Design review of a minibinder against a CYTH domain-containing protein

Target, a CYTH domain-containing protein from Erysipelotrichaceae: MYDQIERELKVLITKDEYETLLRSYDFGKPVIQKNVYFDDDKGSVRQLGALRIRTVNGKRILTLKIRKDSITQTELEKETDTENISAITDSEIRNWFALYQIPDALHPFASSETVRRIAELPNAELCLDISRFGNRTDYEIEYEYKKDHDGIHCFNEILSRVGLVYEKNAPSKLARAVQYSSDQNL

Starting 92-residue minibinder: GKTYTLDQEIIIKKGKKSVPVQVTVKAKSTDDAEVYVDGKKVDVFIVVNKEGENLMVMFQISKKVDGETYSASVIVTISPDSSDAEVEVNSD

Predicted structure:
Amino acid sequence: MYDQIERELKVLITKDEYETLLRSYDFGKPVIQKNVYFDDDKGSVRQLGALRIRTVNGKRILTLKIRKDSITQTELEKETDTENISAITDSEIRNWFALYQIPDALHPFASSETVRRIAELPNAELCLDISRFGNRTDYEIEYEYKKDHDGIHCFNEILSRVGLVYEKNAPSKLARAVQYSSDQNL
Amino acid sequence: GKTYTLDQEIIIKKGKKSVPVQVTVKAKSTDDAEVYVDGKKVDVFIVVNKEGENLMVMFQISKKVDGETYSASVIVTISPDSSDAEVEVNSD
Repeated sequence: MYDQIERELKVLITKDEYETLLRSYDFGKPVIQKNVYFDDDKGSVRQLGALRIRTVNGKRILTLKIRKDSITQTELEKETDTENISAITDSEIRNWFALYQIPDALHPFASSETVRRIAELPNAELCLDISRFGNRTDYEIEYEYKKDHDGIHCFNEILSRVGLVYEKNAPSKLARAVQYSSDQNL
Repeated sequence: GKTYTLDQEIIIKKGKKSVPVQVTVKAKSTDDAEVYVDGKKVDVFIVVNKEGENLMVMFQISKKVDGETYSASVIVTISPDSSDAEVEVNSD
């Protein structure tokens, strides 16, 4: 059983800012991540965090995220053979669902597609993301801690290249997927 | 809008093994592209750019050879004047 704490800072950026940052650091090759998010009709999982199956290069990864604070969450991940969350029989995953009281009546309710590039820094991973939510496209930079340090200072040095300052995390990709779907119905 | 067609062989790596796939990208406008992998249409994630900016066509490919599946993420970036295209492949 893996119990992993994730700390990250994230800011939405423009396409021009994305391109400037891409040239400024040693970003690796792109990875396309297709995400499907699951919840019940009451939104029970969203009250705790997020549950998704992410497909990357033909591999499927279940991720259960449990919120701890504005930049910190528990992240439980395991490879799975299916996109059908009801068909998962893996005992470790079922134990996570029991531990966090994840409901039985789960269905897909949101999705997103992200192209991610990663640059390794001494104390963090720097991620540049292009994300699609239906017909909406966002550009985003994330600073994922690898160890304790003054991450806000380090992130602000990076953001200064494009004239930005970190103040608070942008909404999660799930939150944006949900909001953008609602905006189409106005 | 301009029409651009790329027809190129891409190598997918898996450990020490590699396999070729034939990729065709047909970009008809800033928001319309079709991708074929070994003649088979695949789903496309496209980022629509402002006029005069690069067009990025992003997709995943996979091919089964001798019971093994080879997969990769691909970005094709097409210049604003359609004179140049860059292909990035990640099979990790």

The site lies mostly on the target's strands. Binder Phe45, Met56 and Met58 cover a patch around target Val115, Ile130 and Arg132, while binder Gln60, Ser73, Ile75 and Asn90 face the target stretch from Lys29 to Ile32. All structures here are modeled, and every binding effect is a prediction, not a measurement. Each variant is made from and compared with the best design so far.

Changing asparagine 90 to tyrosine is predicted to make the binder bind better. On strand 7, the asparagine lies against target Lys29 and Pro30 and hydrogen-bonds to the Pro30 backbone. Tyrosine gives up that bond but keeps the packing, plausibly because an aromatic ring suits proline. The pose shifts, adding a salt bridge from binder Asp43 to target Lys34 and separating binder Glu53 from the like-charged target Asp16. Tyr90 is carried forward.

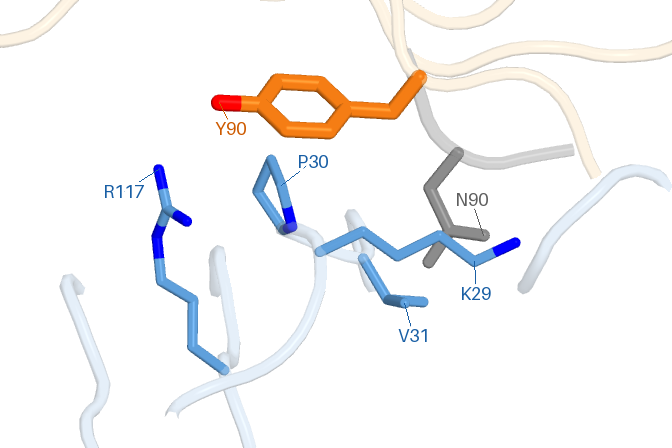
Asparagine 90 (old side chain, gray) to tyrosine (new, orange), with target Lys29, Pro30, Val31 and Arg117 in blue. Here and below, any dashes link polar atoms that lie close in one sampled model; a bond that most other predictions lack is treated as absent in the text.

The variant with aspartate 43 to glutamate and aspartate 92 to tyrosine has far lower predicted affinity. These loop aspartates pair with target Lys34 and Lys29, respectively. The variant cannot be placed reliably, and disturbing either salt bridge could be responsible.

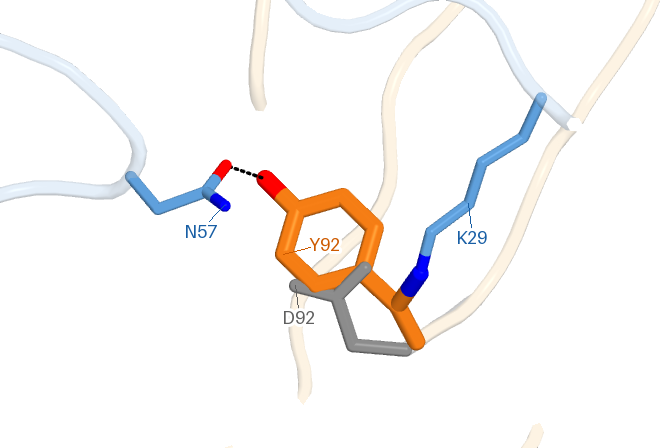
Aspartate 92 to tyrosine, with target Lys29 and Asn57.

Together, glutamine 60 to glutamate and aspartate 92 to valine destabilize the modeled complex. On strand 5, binder Gln60 rests on target Ile32 and hydrogen-bonds to target Asn57, whereas glutamate only grazes them. Valine cannot keep the salt bridge to target Lys29, so both changes may contribute.

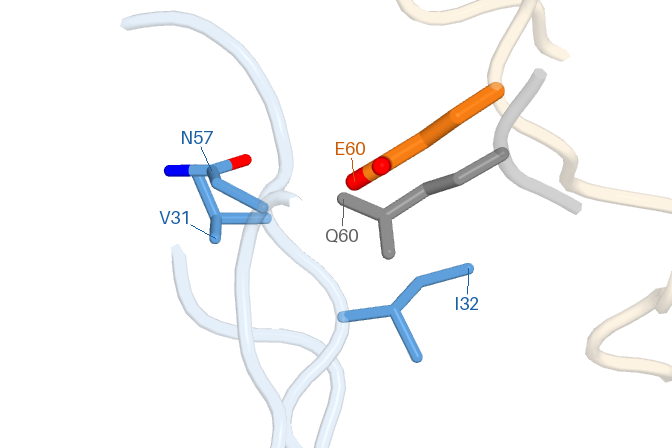
Glutamine 60 to glutamate, with target Val31, Ile32 and Asn57.

With serine 91 to asparagine, the binder is expected to bind about as well. Either side chain at this strand 7 position only brushes target Lys29. A hydrogen bond appears between binder Tyr90 and target Arg117 without evident benefit, and Ser91 stays.

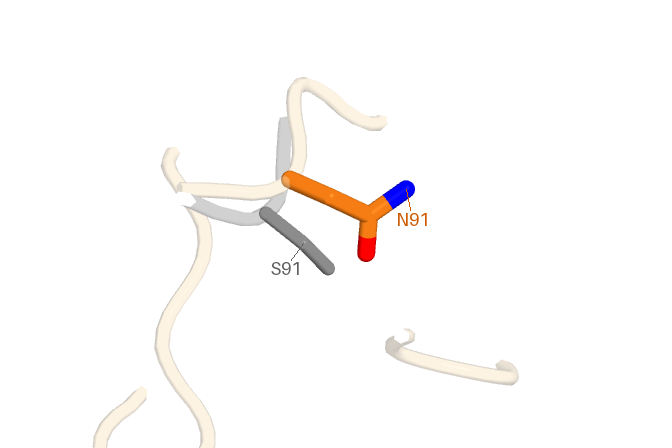
Serine 91 to asparagine, with no target residue near enough to draw.

Predicted affinity is far lower for aspartate 92 to glutamine. Glutamine is polar but neutral, and no dependable pose emerges. This single substitution suggests that the negative charge facing target Lys29 matters.

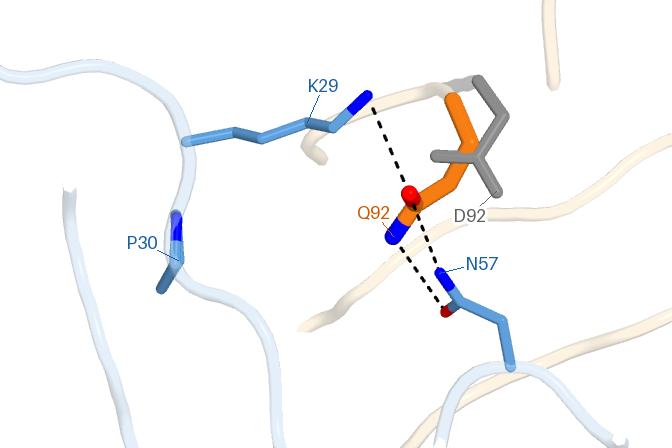
Aspartate 92 to glutamine, with target Lys29, Pro30 and Asn57.

Combining valine 47 to alanine with tyrosine 90 to isoleucine greatly destabilizes the modeled complex. Binder Val47, on strand 4, lightly touches target Ile130 and Tyr139, while the Tyr90 ring covers target Lys29 and Pro30. Both replacements are smaller and may lose packing, but their placement is uncertain.

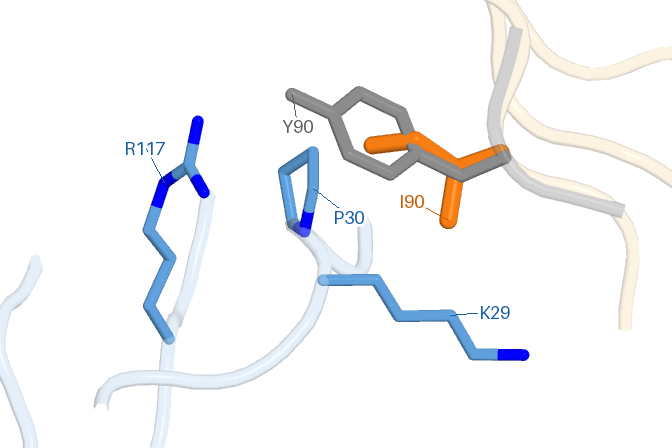
Tyrosine 90 to isoleucine, overlaid on the earlier pose, with target Lys29, Pro30 and Arg117.

Changing phenylalanine 45 to tryptophan and tyrosine 90 to tryptophan is predicted to make the binder bind far worse. On strand 4, binder Phe45 nestles among target Glu113, Thr114, Val115, Ile130 and Arg132. A larger ring may fit poorly there or at position 90, though no trustworthy pose shows which.

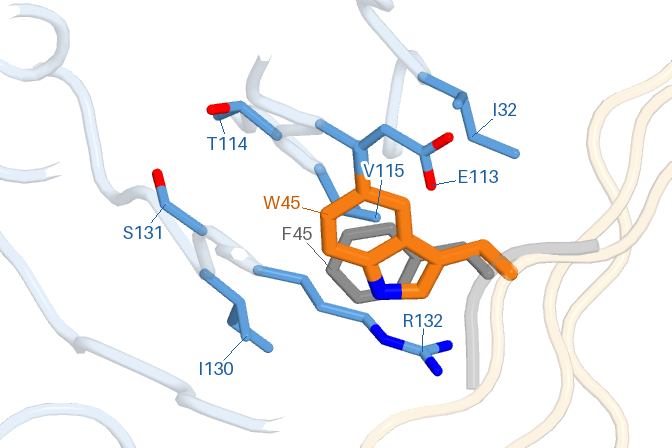
Phenylalanine 45 to tryptophan, with target residues including Glu113, Val115, Ile130 and Arg132.

The variant with valine 48 to methionine and isoleucine 75 to valine has similar computed affinity. In a binder loop, Val48 skims target Thr137, while the longer methionine reaches target Asn135. On strand 6, shortening Ile75 loosens its contact with target Pro30. The effects may cancel or both be small, and neither substitution is kept.

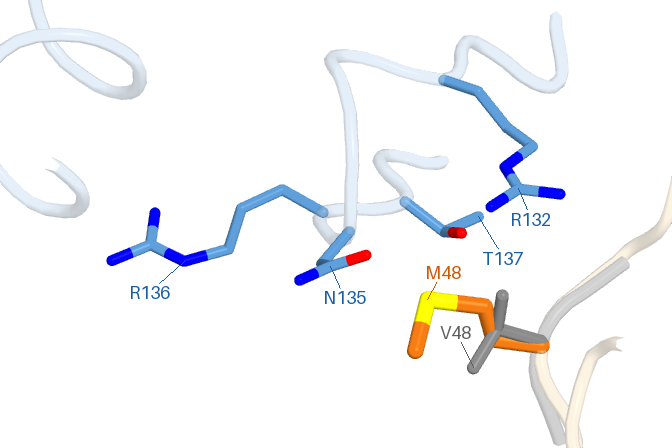
Valine 48 to methionine, with target Arg132, Asn135, Arg136 and Thr137.

Phenylalanine 59 to leucine destabilizes the predicted complex and leaves its arrangement uncertain. This strand 5 residue has only marginal contact with target Ile32, so the contacts do not explain the loss.

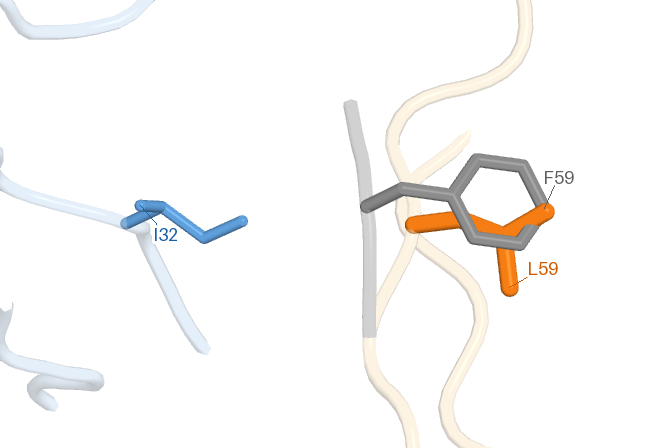
Phenylalanine 59 to leucine, with target Ile32.

With aspartate 92 to tryptophan, the binder is expected to bind far worse. A bulky neutral ring replaces the partner of target Lys29, and the model finds no convincing fit. Loss of the charge is again a likely cause.

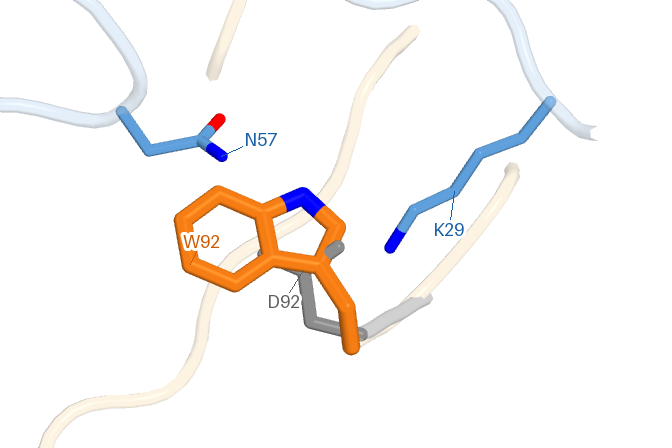
Aspartate 92 to tryptophan, overlaid on the earlier pose, with target Lys29 and Asn57.

Predicted affinity is similar for valine 48 to alanine. Alanine makes no consistent target contact, so valine's faint touch on target Thr137 appears to contribute little. The best design so far is unchanged.

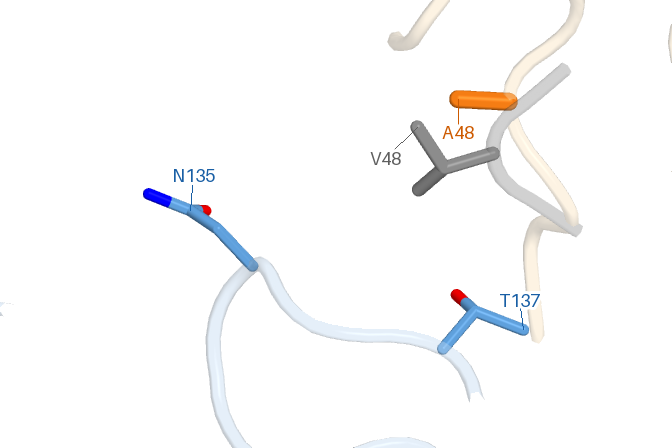
Valine 48 to alanine, with target Asn135 and Thr137.

Serine 73 to valine greatly stabilizes the modeled complex. This strand 6 position trades a hydrogen bond to the target's Pro30 backbone for packing against target Pro30 and Ile32. Valine favors strands and probably matches these nonpolar neighbors better than a hydroxyl does. Binder Gln60 moves its packing from target Ile32 to Asn57, binder Tyr90 gains a hydrogen bond to target Arg117, and binder Ile75 eases off target Pro30. Val73 is carried forward.

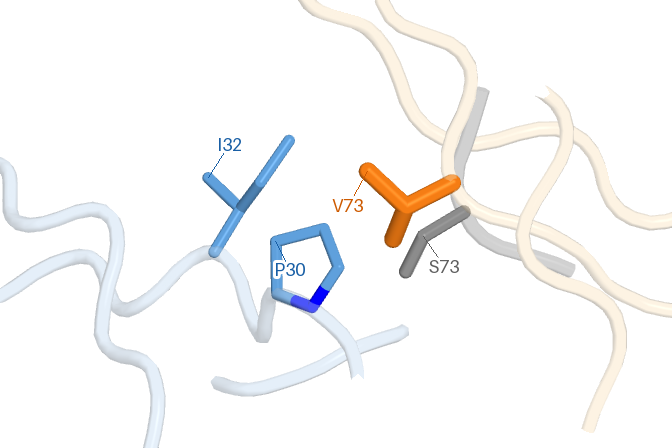
Serine 73 to valine, with target Pro30 and Ile32.

Changing isoleucine 46 to phenylalanine and tyrosine 90 to glutamate is predicted to make the binder bind far worse. Binder Ile46, on strand 4, has a backbone hydrogen bond with target Arg132, and Tyr90 engages target Lys29, Pro30 and Arg117. No reliable pose results, and either added bulk at 46 or the lost ring at 90 could be the cause.

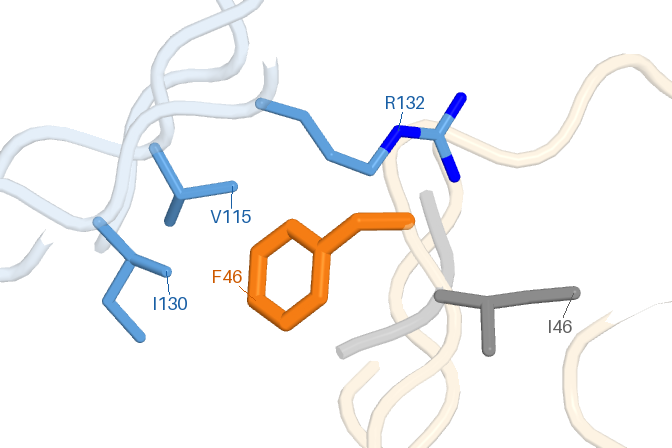
Isoleucine 46 to phenylalanine, overlaid on the earlier pose, with target Val115, Ile130 and Arg132.

The variant with asparagine 54 to aspartate has lower computed affinity. Both loop residues make only glancing contact with target Lys15, so the new charge earns no salt bridge. Binder Gln60 loses its packing against target Asn57, but the contacts offer no clear explanation.

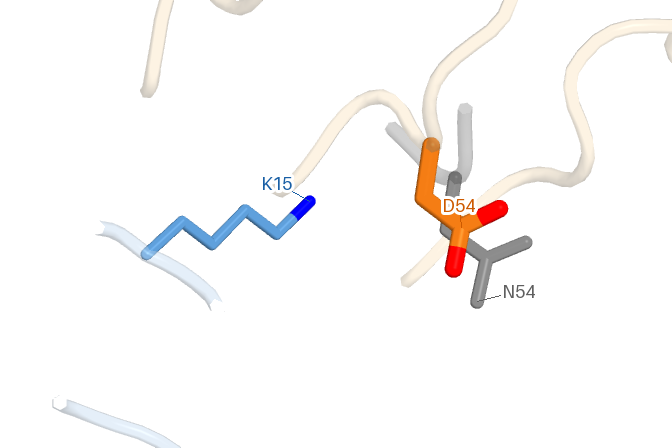
Asparagine 54 to aspartate, with target Lys15.

Methionine 58 to alanine leaves the modeled complex about as stable. On strand 5, methionine rests on target Val115, which alanine hardly reaches. Other contacts rearrange and may compensate: binder Met56 replaces Val47 against target Ile130, and binder Ile75 returns to target Pro30, although binder Gln60 slips from target Asn57. Met58 stays.

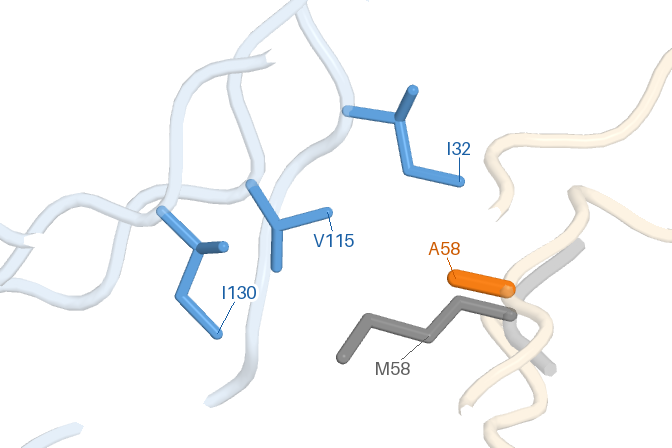
Methionine 58 to alanine, with target Ile32, Val115 and Ile130.

With isoleucine 46 to tryptophan and serine 62 to asparagine, the binder is expected to bind far worse. Binder Ser62, on strand 5, scarcely meets target Asn57. A large ring at 46 might disturb the backbone bond to target Arg132, but the pose is uncertain and neither substitution is tested alone.

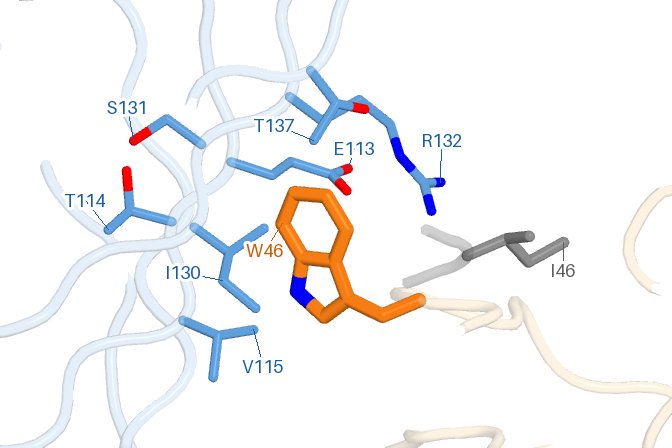
Isoleucine 46 to tryptophan, with target residues including Val115, Ile130, Arg132 and Thr137.

Predicted affinity is higher for isoleucine 11 to threonine combined with valine 48 to proline. Position 11, on strand 1, makes no lasting target contact before or after. Where valine only skims target Thr137, proline lies against target Arg132 and may stiffen the binder loop. Binder Ile75 also regains target Pro30. The effects of the two substitutions cannot be separated, and both are kept.

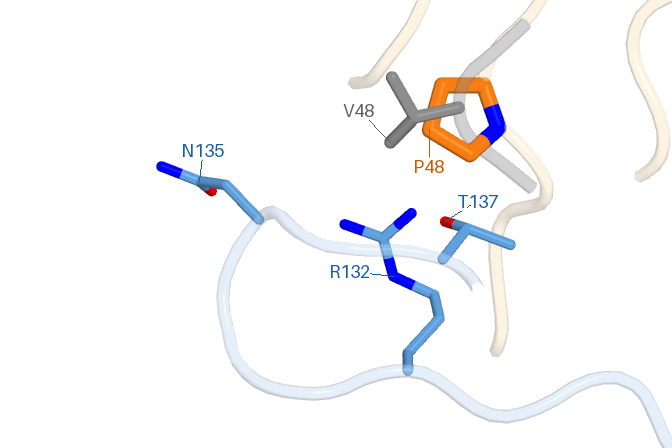
Valine 48 to proline, with target Arg132, Asn135 and Thr137.

The best design overall carries Thr11, Pro48, Val73 and Tyr90. It is predicted to bind far better than the start, with a confidently modeled interface.

Final sequence: GKTYTLDQEITIKKGKKSVPVQVTVKAKSTDDAEVYVDGKKVDVFIVPNKEGENLMVMFQISKKVDGETYSAVVIVTISPDSSDAEVEVYSD

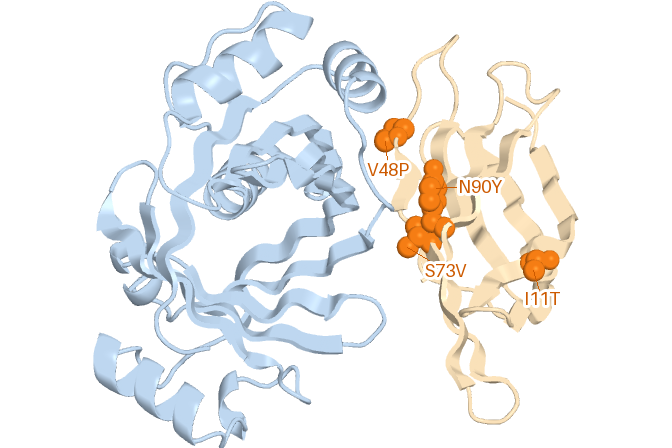
The final complex, with the target pale blue, the binder pale orange and side chains that differ from the start as orange spheres.

The predictions favor a binder that covers two largely nonpolar patches. Along target Lys29 to Ile32, they favor a small branched hydrophobic residue, valine, at binder position 73, and tyrosine at 90, which offers both a ring for packing and a hydrogen bond to target Arg117. Around target Val115, Ile130 and Arg132, binder Phe45 supplies broad aromatic packing, supported by Val47, the Ile46 backbone and Pro48, whose benefit is seen only alongside Thr11. Binder positions 48 and 58 tolerate alanine.

The predictions also favor keeping binder Asp43 and Glu53 opposite target Lys34 and Lys15, and retaining binder Asp92. Every variant replacing Asp92 fares worse, although its salt bridge is not among the final contacts. They disfavor leucine at binder position 59 and aspartate at 54. On the weaker evidence of paired substitutions, they also disfavor tryptophan at 45, aromatic residues at 46 and replacing Tyr90.